# Mutations at a nanobody interface with a flavodoxin reductase

The target is a Pseudomonadota protein of flavodoxin reductase (ferredoxin-NADPH reductase) family 1, possibly a single domain of it.

Target sequence: MITEPDGTFITARQFPQMVRFTPSPLHDGLHLTAPDGSSSLVRFTDFTPQDAPTEVWGNHFTARVAPTVINQWLSGFFSRDVQLRWVGRS

Starting nanobody, numbered sequentially along its chain: QVQLQESGGGLVQAGGSLRLSCAASGRNVIMVAAAWFRQTPGKEREFVAAIDLIFGQTLYADSVKGRLTISRGNAKNTVSLQMNVLKPDDTAVYYCAADVATPSDAGEYWGQGTQVTVSS

The predicted pose of the binder on its target:
Amino acid sequence: MITEPDGTFITARQFPQMVRFTPSPLHDGLHLTAPDGSSSLVRFTDFTPQDAPTEVWGNHFTARVAPTVINQWLSGFFSRDVQLRWVGRS
Amino acid sequence: QVQLQESGGGLVQAGGSLRLSCAASGRNVIMVAAAWFRQTPGKEREFVAAIDLIFGQTLYADSVKGRLTISRGNAKNTVSLQMNVLKPDDTAVYYCAADVATPSDAGEYWGQGTQVTVSS
């Protein structure tokens, strides 16, 4: 999921072009293709080991944050500071 | 114009199973995230489960872990809630909520709800 740095998830209303990203799941990670054709790969093990406070639809939980290079790449397309976050396995 | 429609509710005996579906209608519609909520009379709406459709992550209320499963549906722009080992306490109206985008319109949408009744 994509969040603001404070952990509030970003809606399609806030960024409608989010749907132009193409996620391709891998057994050990995620491959993302951006609207300009550039891509990034992130493995589940590349996320931070520290849990960060995260909120979705008023529910509070924790998630791990993607590497800075991935978040900077995404932030360029969003024209704002954003983070890719992962809740972890069930 | 985007509309969410829940289906799959009904009457089932305790210990039984139901599969709820939520479909987003509309032209060029993409669900980004979805959630299920439930409400019993006289109580506030309770979170059940959510799914991040970009990364495929799921989140559950503690009260439903291991019995209820949210997943992508078989059809495009559909999510499902598989409900197993149902109890009378699971009796509620179940609502689908979704974060939906189109090229010209995006927002948070809610269905009208589907009744699930679990008899002893």

All structures and binding outcomes here are computed predictions, and none comes from an experiment.

## The CDR loops around target A12 and W57

Round 1 mutates the binder's CDR3 with D99W, G107Q and E108F. D99 contacts target T11, A12 and W57 and hydrogen-bonds to the A12 backbone, G107 grazes target R13, and E108 hydrogen-bonds to target W57. The calculation strongly disfavors the set, so the starting design remains the running best. No reliable binding pose emerges, perhaps because aromatic rings displace two hydrogen-bonding groups.

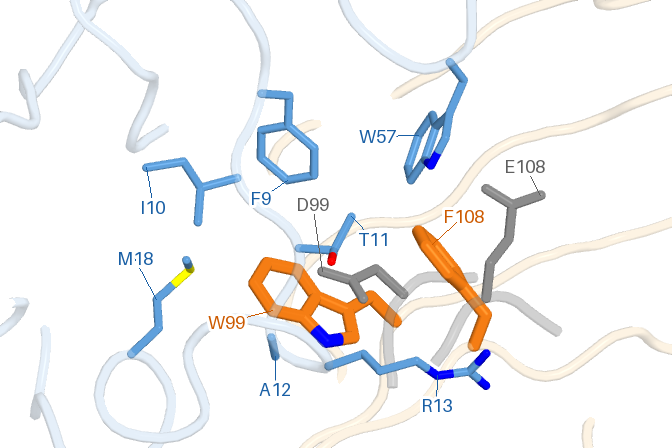
D99W and E108F near target T11, A12 and W57, with old side chains gray, new ones orange and target residues blue. Each close-up shows one of several predicted models, with close polar atoms joined by dashes; only those that persist from model to model count as bonds in the text.

Round 2 combines T58V, L59G and A101Y. Binder T58 brushes target V87, L59 rests against target F61, and A101 lightly contacts target A12 and V19. These mutations are expected to hurt and are dropped. The pose is uncertain, though losing the leucine's nonpolar contact is one plausible cost.

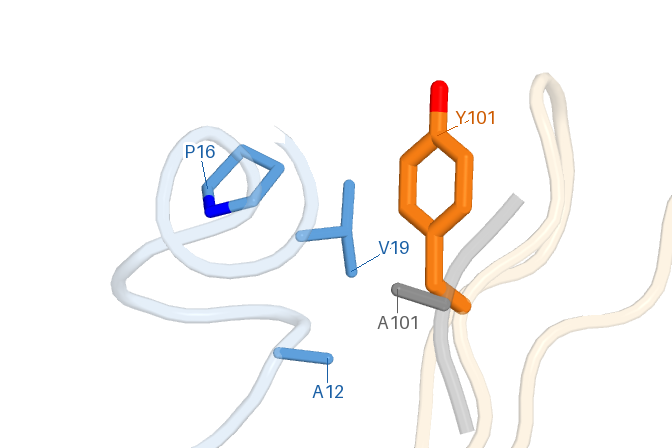
A101Y beside target A12, P16 and V19.

Round 3 introduces A35L, A101D and G107E. Binder A35 lies against target W57, while A101 skims target A12 and V19 and G107 skims target R13. The set is disfavored by the calculation and discarded. The binder cannot be placed reliably; crowding at W57 or a charge beside nonpolar V19 could contribute.

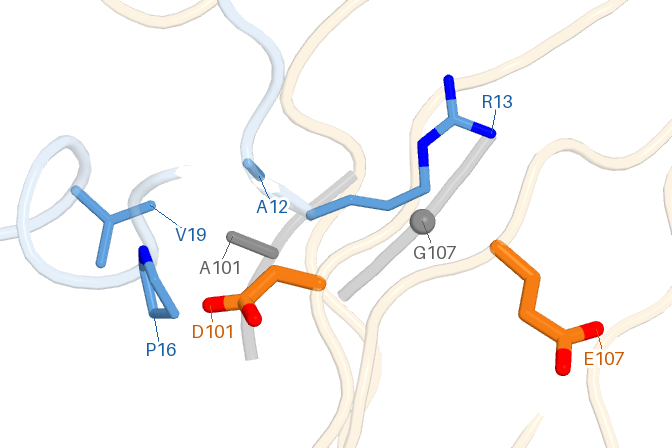
A101D and G107E with target A12, R13, P16 and V19.

Round 4 tests A34Y, A35Q and D99Q. All three original residues meet target W57, A34 only faintly, and D99 also engages target T11 and A12. The combination is expected to hurt greatly and is rejected. Again the pose is unresolved, possibly because larger side chains do not fit around the tryptophan.

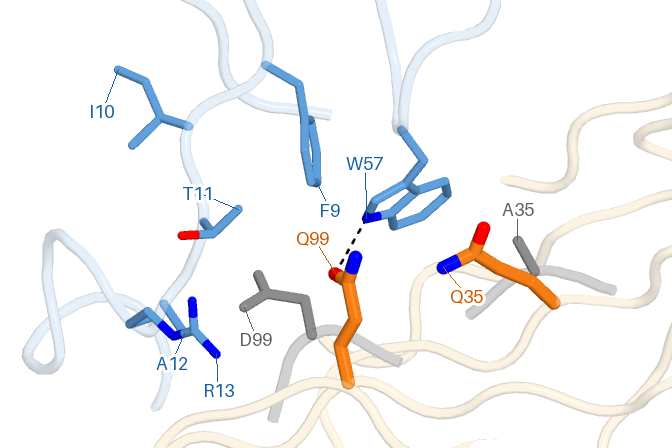
D99Q and A35Q near target T11, A12 and W57.

Round 5 pairs Q57W with E108W. Binder Q57 hydrogen-bonds to the backbone of target R85 and V87 and contacts W86, while E108 bonds to target W57. The calculation heavily disfavors the pair, which is not kept. No dependable pose results, and the bulky rings may be unable to reproduce those polar contacts.

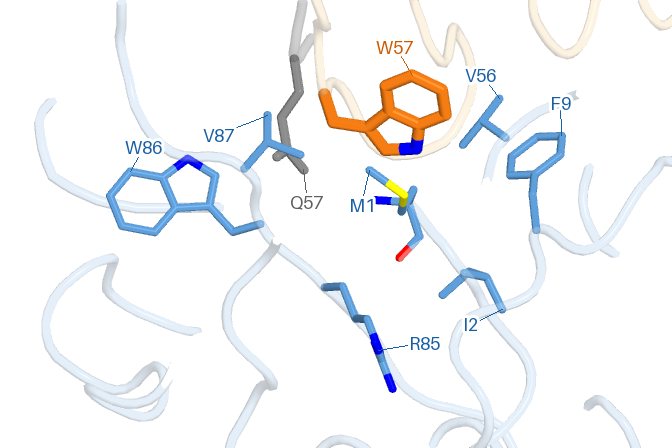
Q57W near target R85, W86 and V87.

Round 6 makes A106G alone, removing a methyl group that contacts target A12 and R13. The calculation is essentially indifferent, and the starting design stays. Glycine only grazes both residues, suggesting that the methyl contributes little.

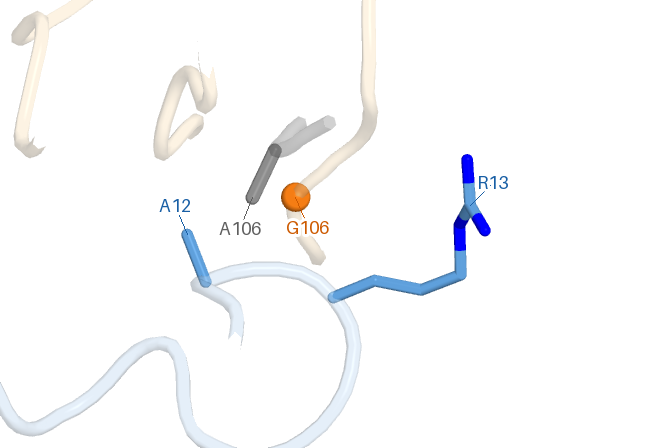
A106G beside target A12 and R13.

## The target surface from F9 to V19

Round 7 combines V32T and A101L. Binder V32 contacts target A12 and M18, and A101 just reaches target A12 and V19. The pair is favored by the calculation and becomes the running best. T32 keeps only the A12 contact, while L101 settles against target P16 and V19. Binder D52 gains target F9, though D99 and A106 lose their hold on A12. Leucine plausibly covers the nonpolar helical surface better, but the two mutations are not separated here.

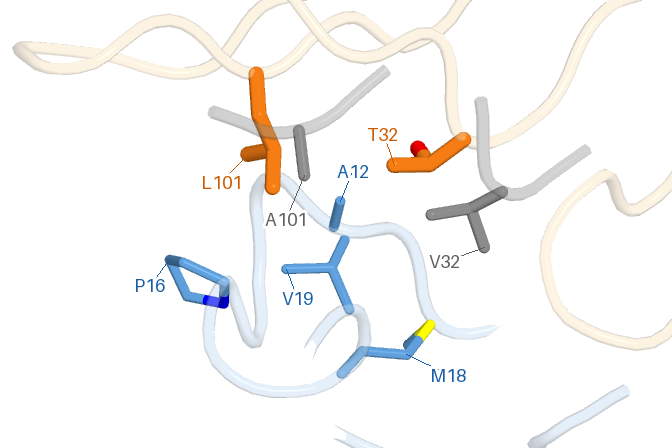
V32T and A101L with target A12, P16, M18 and V19.

Round 8 tests L101G, deleting the side chain that meets target P16 and V19. This is expected to hurt, so leucine stays. Glycine makes only glancing contact with target A12 and P16, supporting the inference that nonpolar coverage here matters.

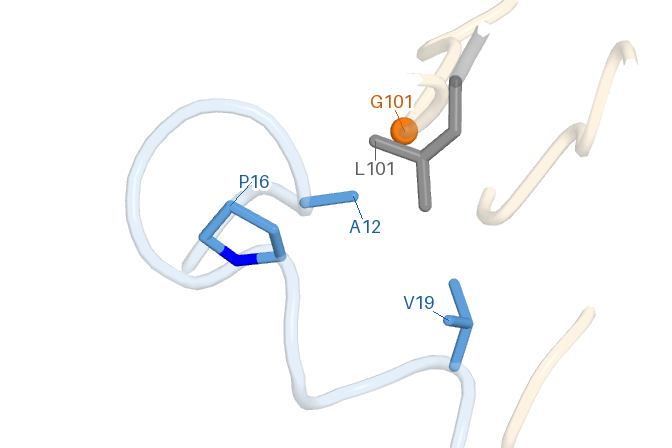
L101G near target A12, P16 and V19.

Round 9 introduces A50V, F55A and D99S. Binder A50 contacts target W57, F55 lies among target M1, I2, P23 and L32, and D99 meets target T11. The calculation disfavors the set, leaving the running best unchanged. S99 adds a W57 contact and a bond to the A12 backbone, but V50 and A55 hardly reach the target. Vacating the phenylalanine's hydrophobic site is a likely cost.

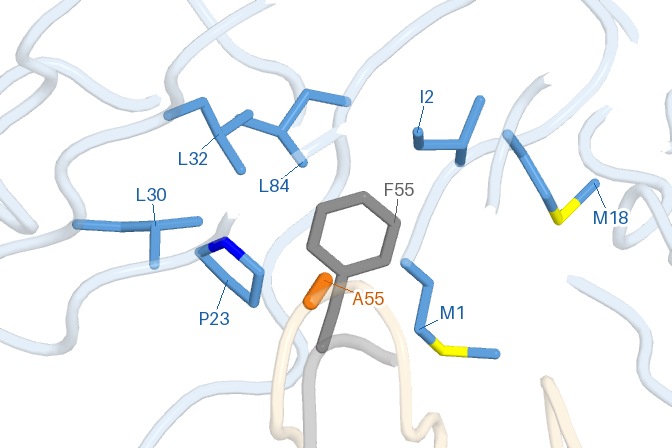
F55A among target M1, I2, P23 and L32.

Round 10 makes A33D, at a CDR1 alanine that contacts target F9 and W57. The mutation is expected to help greatly and joins the running best. D33 keeps the F9 contact and hydrogen-bonds to W57, while binder E108 loses its bond to that residue. Binder F47 and A97 also gain W57, and F55 gains target M18. The short carboxylate probably accepts a bond from the indole NH while letting neighbors close around the ring.

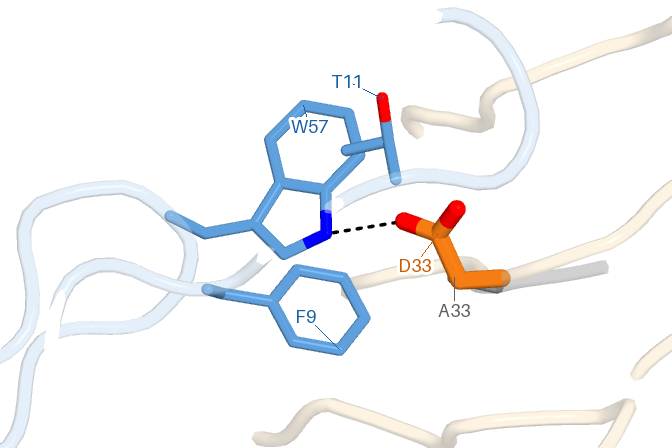
A33D with target F9, T11 and W57.

## CDR2 and CDR3 on either side of target W57

Round 11 combines A34G, D52V and L59K. Binder A34 grazes target W57, D52 contacts target F9, and L59 leans on target V56 and F61. Strongly disfavored by the calculation, the set is dropped. The pose is too uncertain to interpret, although lysine's charge may suit that nonpolar patch poorly.

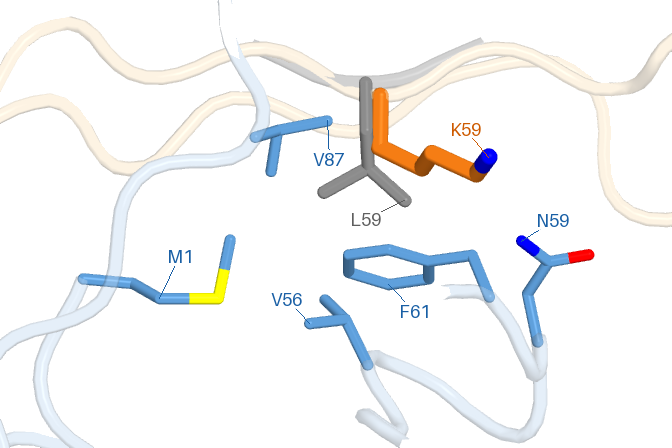
L59K near target V56, N59 and F61.

Round 12 tests G56N, A106G and E108R. Binder G56 has no stable target contact, A106 meets target R13, and E108 forms a salt bridge with R13 and contacts target W57. The calculation favors this set, making it the running best. N56 still lacks a stable contact, G106 only skims R13, and R108 keeps W57 while placing like charges together at R13. Binder F55 gains target L84 and L101 gains R13, which may compensate, but the contacts do not clearly explain the improvement or single out a mutation.

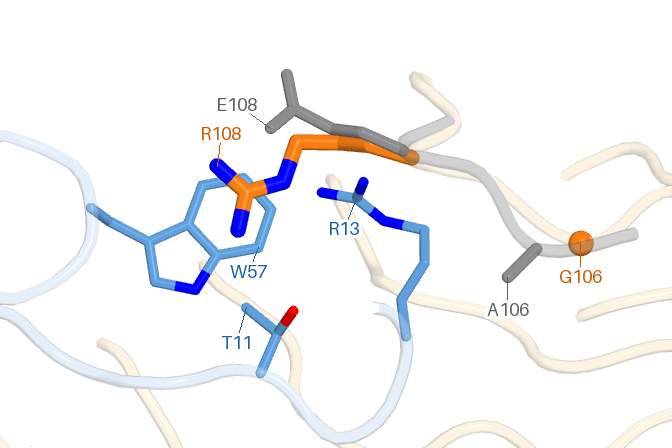
E108R and A106G near target T11, R13 and W57.

Round 13 pairs A34V with L101P. Binder A34 brushes target W57, and L101 spans target A12, R13 and V19. A large penalty is expected, and neither is kept. V34 remains marginal, while P101 retains only A12. Proline likely lacks leucine's reach and may also constrain the loop.

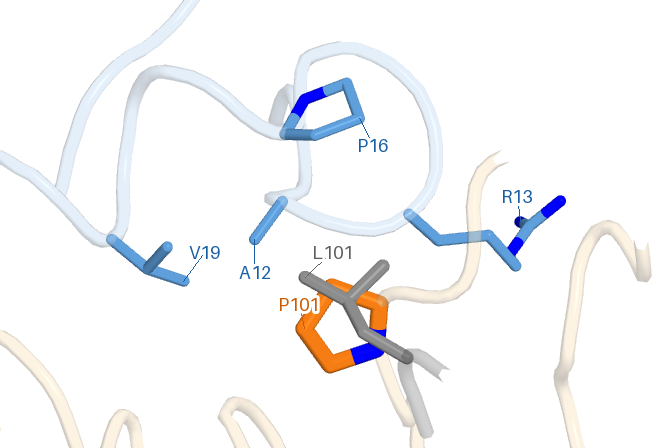
L101P with target A12, R13, P16 and V19.

Round 14 makes T102R at a CDR3 position without lasting target contact. The mutation is expected to make little difference and is not adopted. Arginine also finds no steady partner, which probably explains the result.

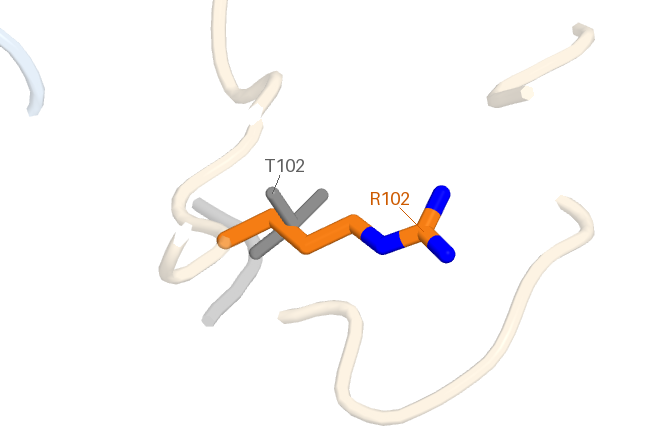
T102R, with no target residue close enough to be drawn.

## The target's N-terminal strand and F9

Round 15 combines T32I, D52Y and F55D. Binder T32 contacts target A12, D52 meets target M1 and F9, and F55 nestles among target M1, I2, M18, P23, L32 and L84. The calculation sharply disfavors the set, and it is discarded. I32 adds target V19, and Y52 trades F9 for a bond to the target I10 backbone. D55 bonds to the M1 backbone but gives up the hydrophobic cluster, a loss that the new bonds probably cannot repay.

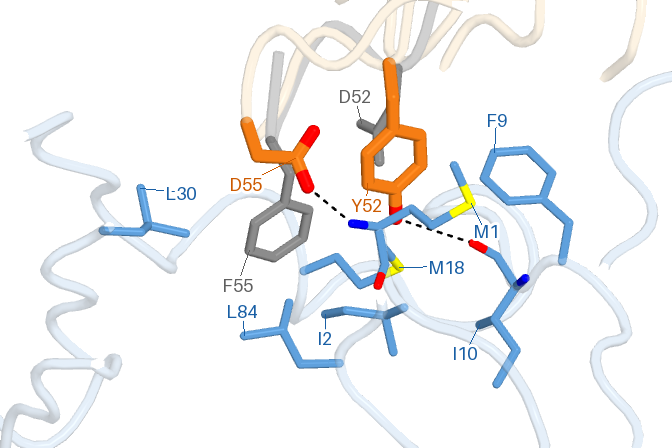
F55D and D52Y near target M1, I2, F9, I10 and M18.

Round 16 tests D33Y, replacing the aspartate that contacts target F9 and hydrogen-bonds to target W57. This is expected to hurt substantially, so aspartate stays. Y33 touches target F9, V56 and W57 without the hydrogen bond, and binder F37, D52 and F55 each lose a contact. The ring appears to disturb the surrounding fit.

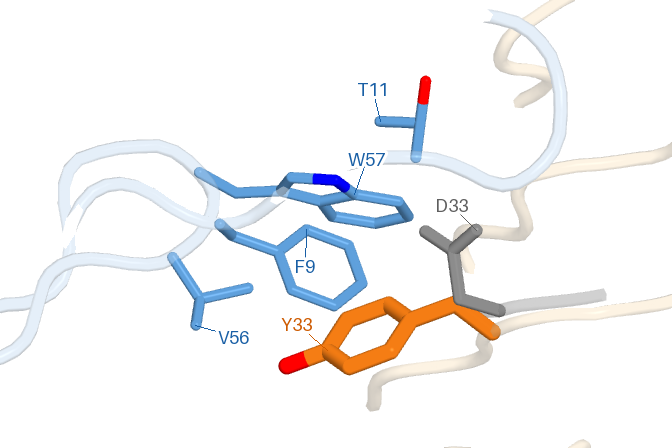
D33Y with target F9, V56 and W57.

Round 17 pairs D33H with G106I. Binder D33 engages target F9 and W57, and G106 grazes target R13. The pair is strongly disfavored by the calculation and rejected. I106 contacts target A12 and R13, while H33 meets target F9 and T11 without bonding to W57. As with tyrosine, losing that bond is a likely cause, though G106I may contribute.

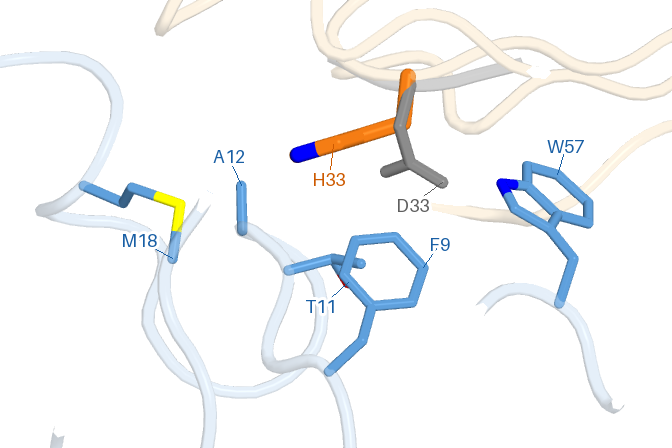
D33H near target F9, T11 and W57.

## What the predictions favor

The overall best is the round 12 design, carrying V32T, A33D, G56N, A101L, A106G and E108R. The calculation favors it greatly over the start and models its interface with confidence.

Final sequence: QVQLQESGGGLVQAGGSLRLSCAASGRNVIMTDAAWFRQTPGKEREFVAAIDLIFNQTLYADSVKGRLTISRGNAKNTVSLQMNVLKPDDTAVYYCAADVLTPSDGGRYWGQGTQVTVSS

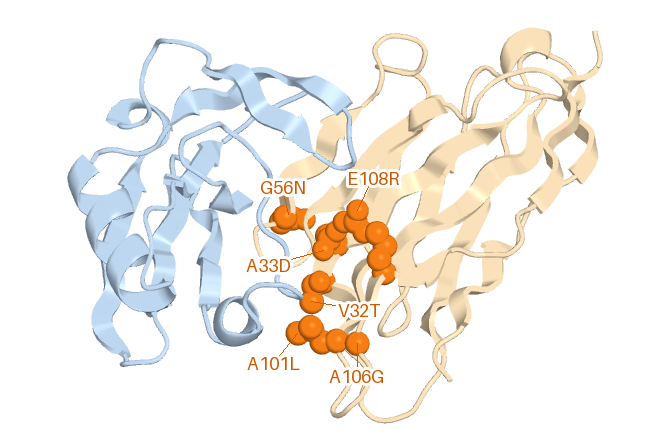
The final complex, with the target pale blue, the binder pale orange and side chains that differ from the start as orange spheres.

The predictions favor a short hydrogen-bond acceptor, aspartate, at binder position 33 facing target W57, with A35, F37 and A97 around the ring. They favor leucine at binder position 101, over target A12, R13 and V19. Both single mutations and combinations support these choices.

Evidence from combinations alone also points to keeping binder F55 in the hydrophobic site around target M1, I2 and M18, L59 against target V56 and F61, and a polar Q57 at the target V87 backbone. Binder D99, which contacts target T11 and forms a salt bridge with R13 in the final model, is likewise best retained. Positions 102 and 106 tolerate the single changes tested.

The changes to avoid are rings at binder position 33 and glycine at 101. Sets that enlarge A35, shrink or charge F55 or L59, or put proline, aspartate or tyrosine at 101 are also disfavored by the calculation, although no individual mutation in them can be blamed.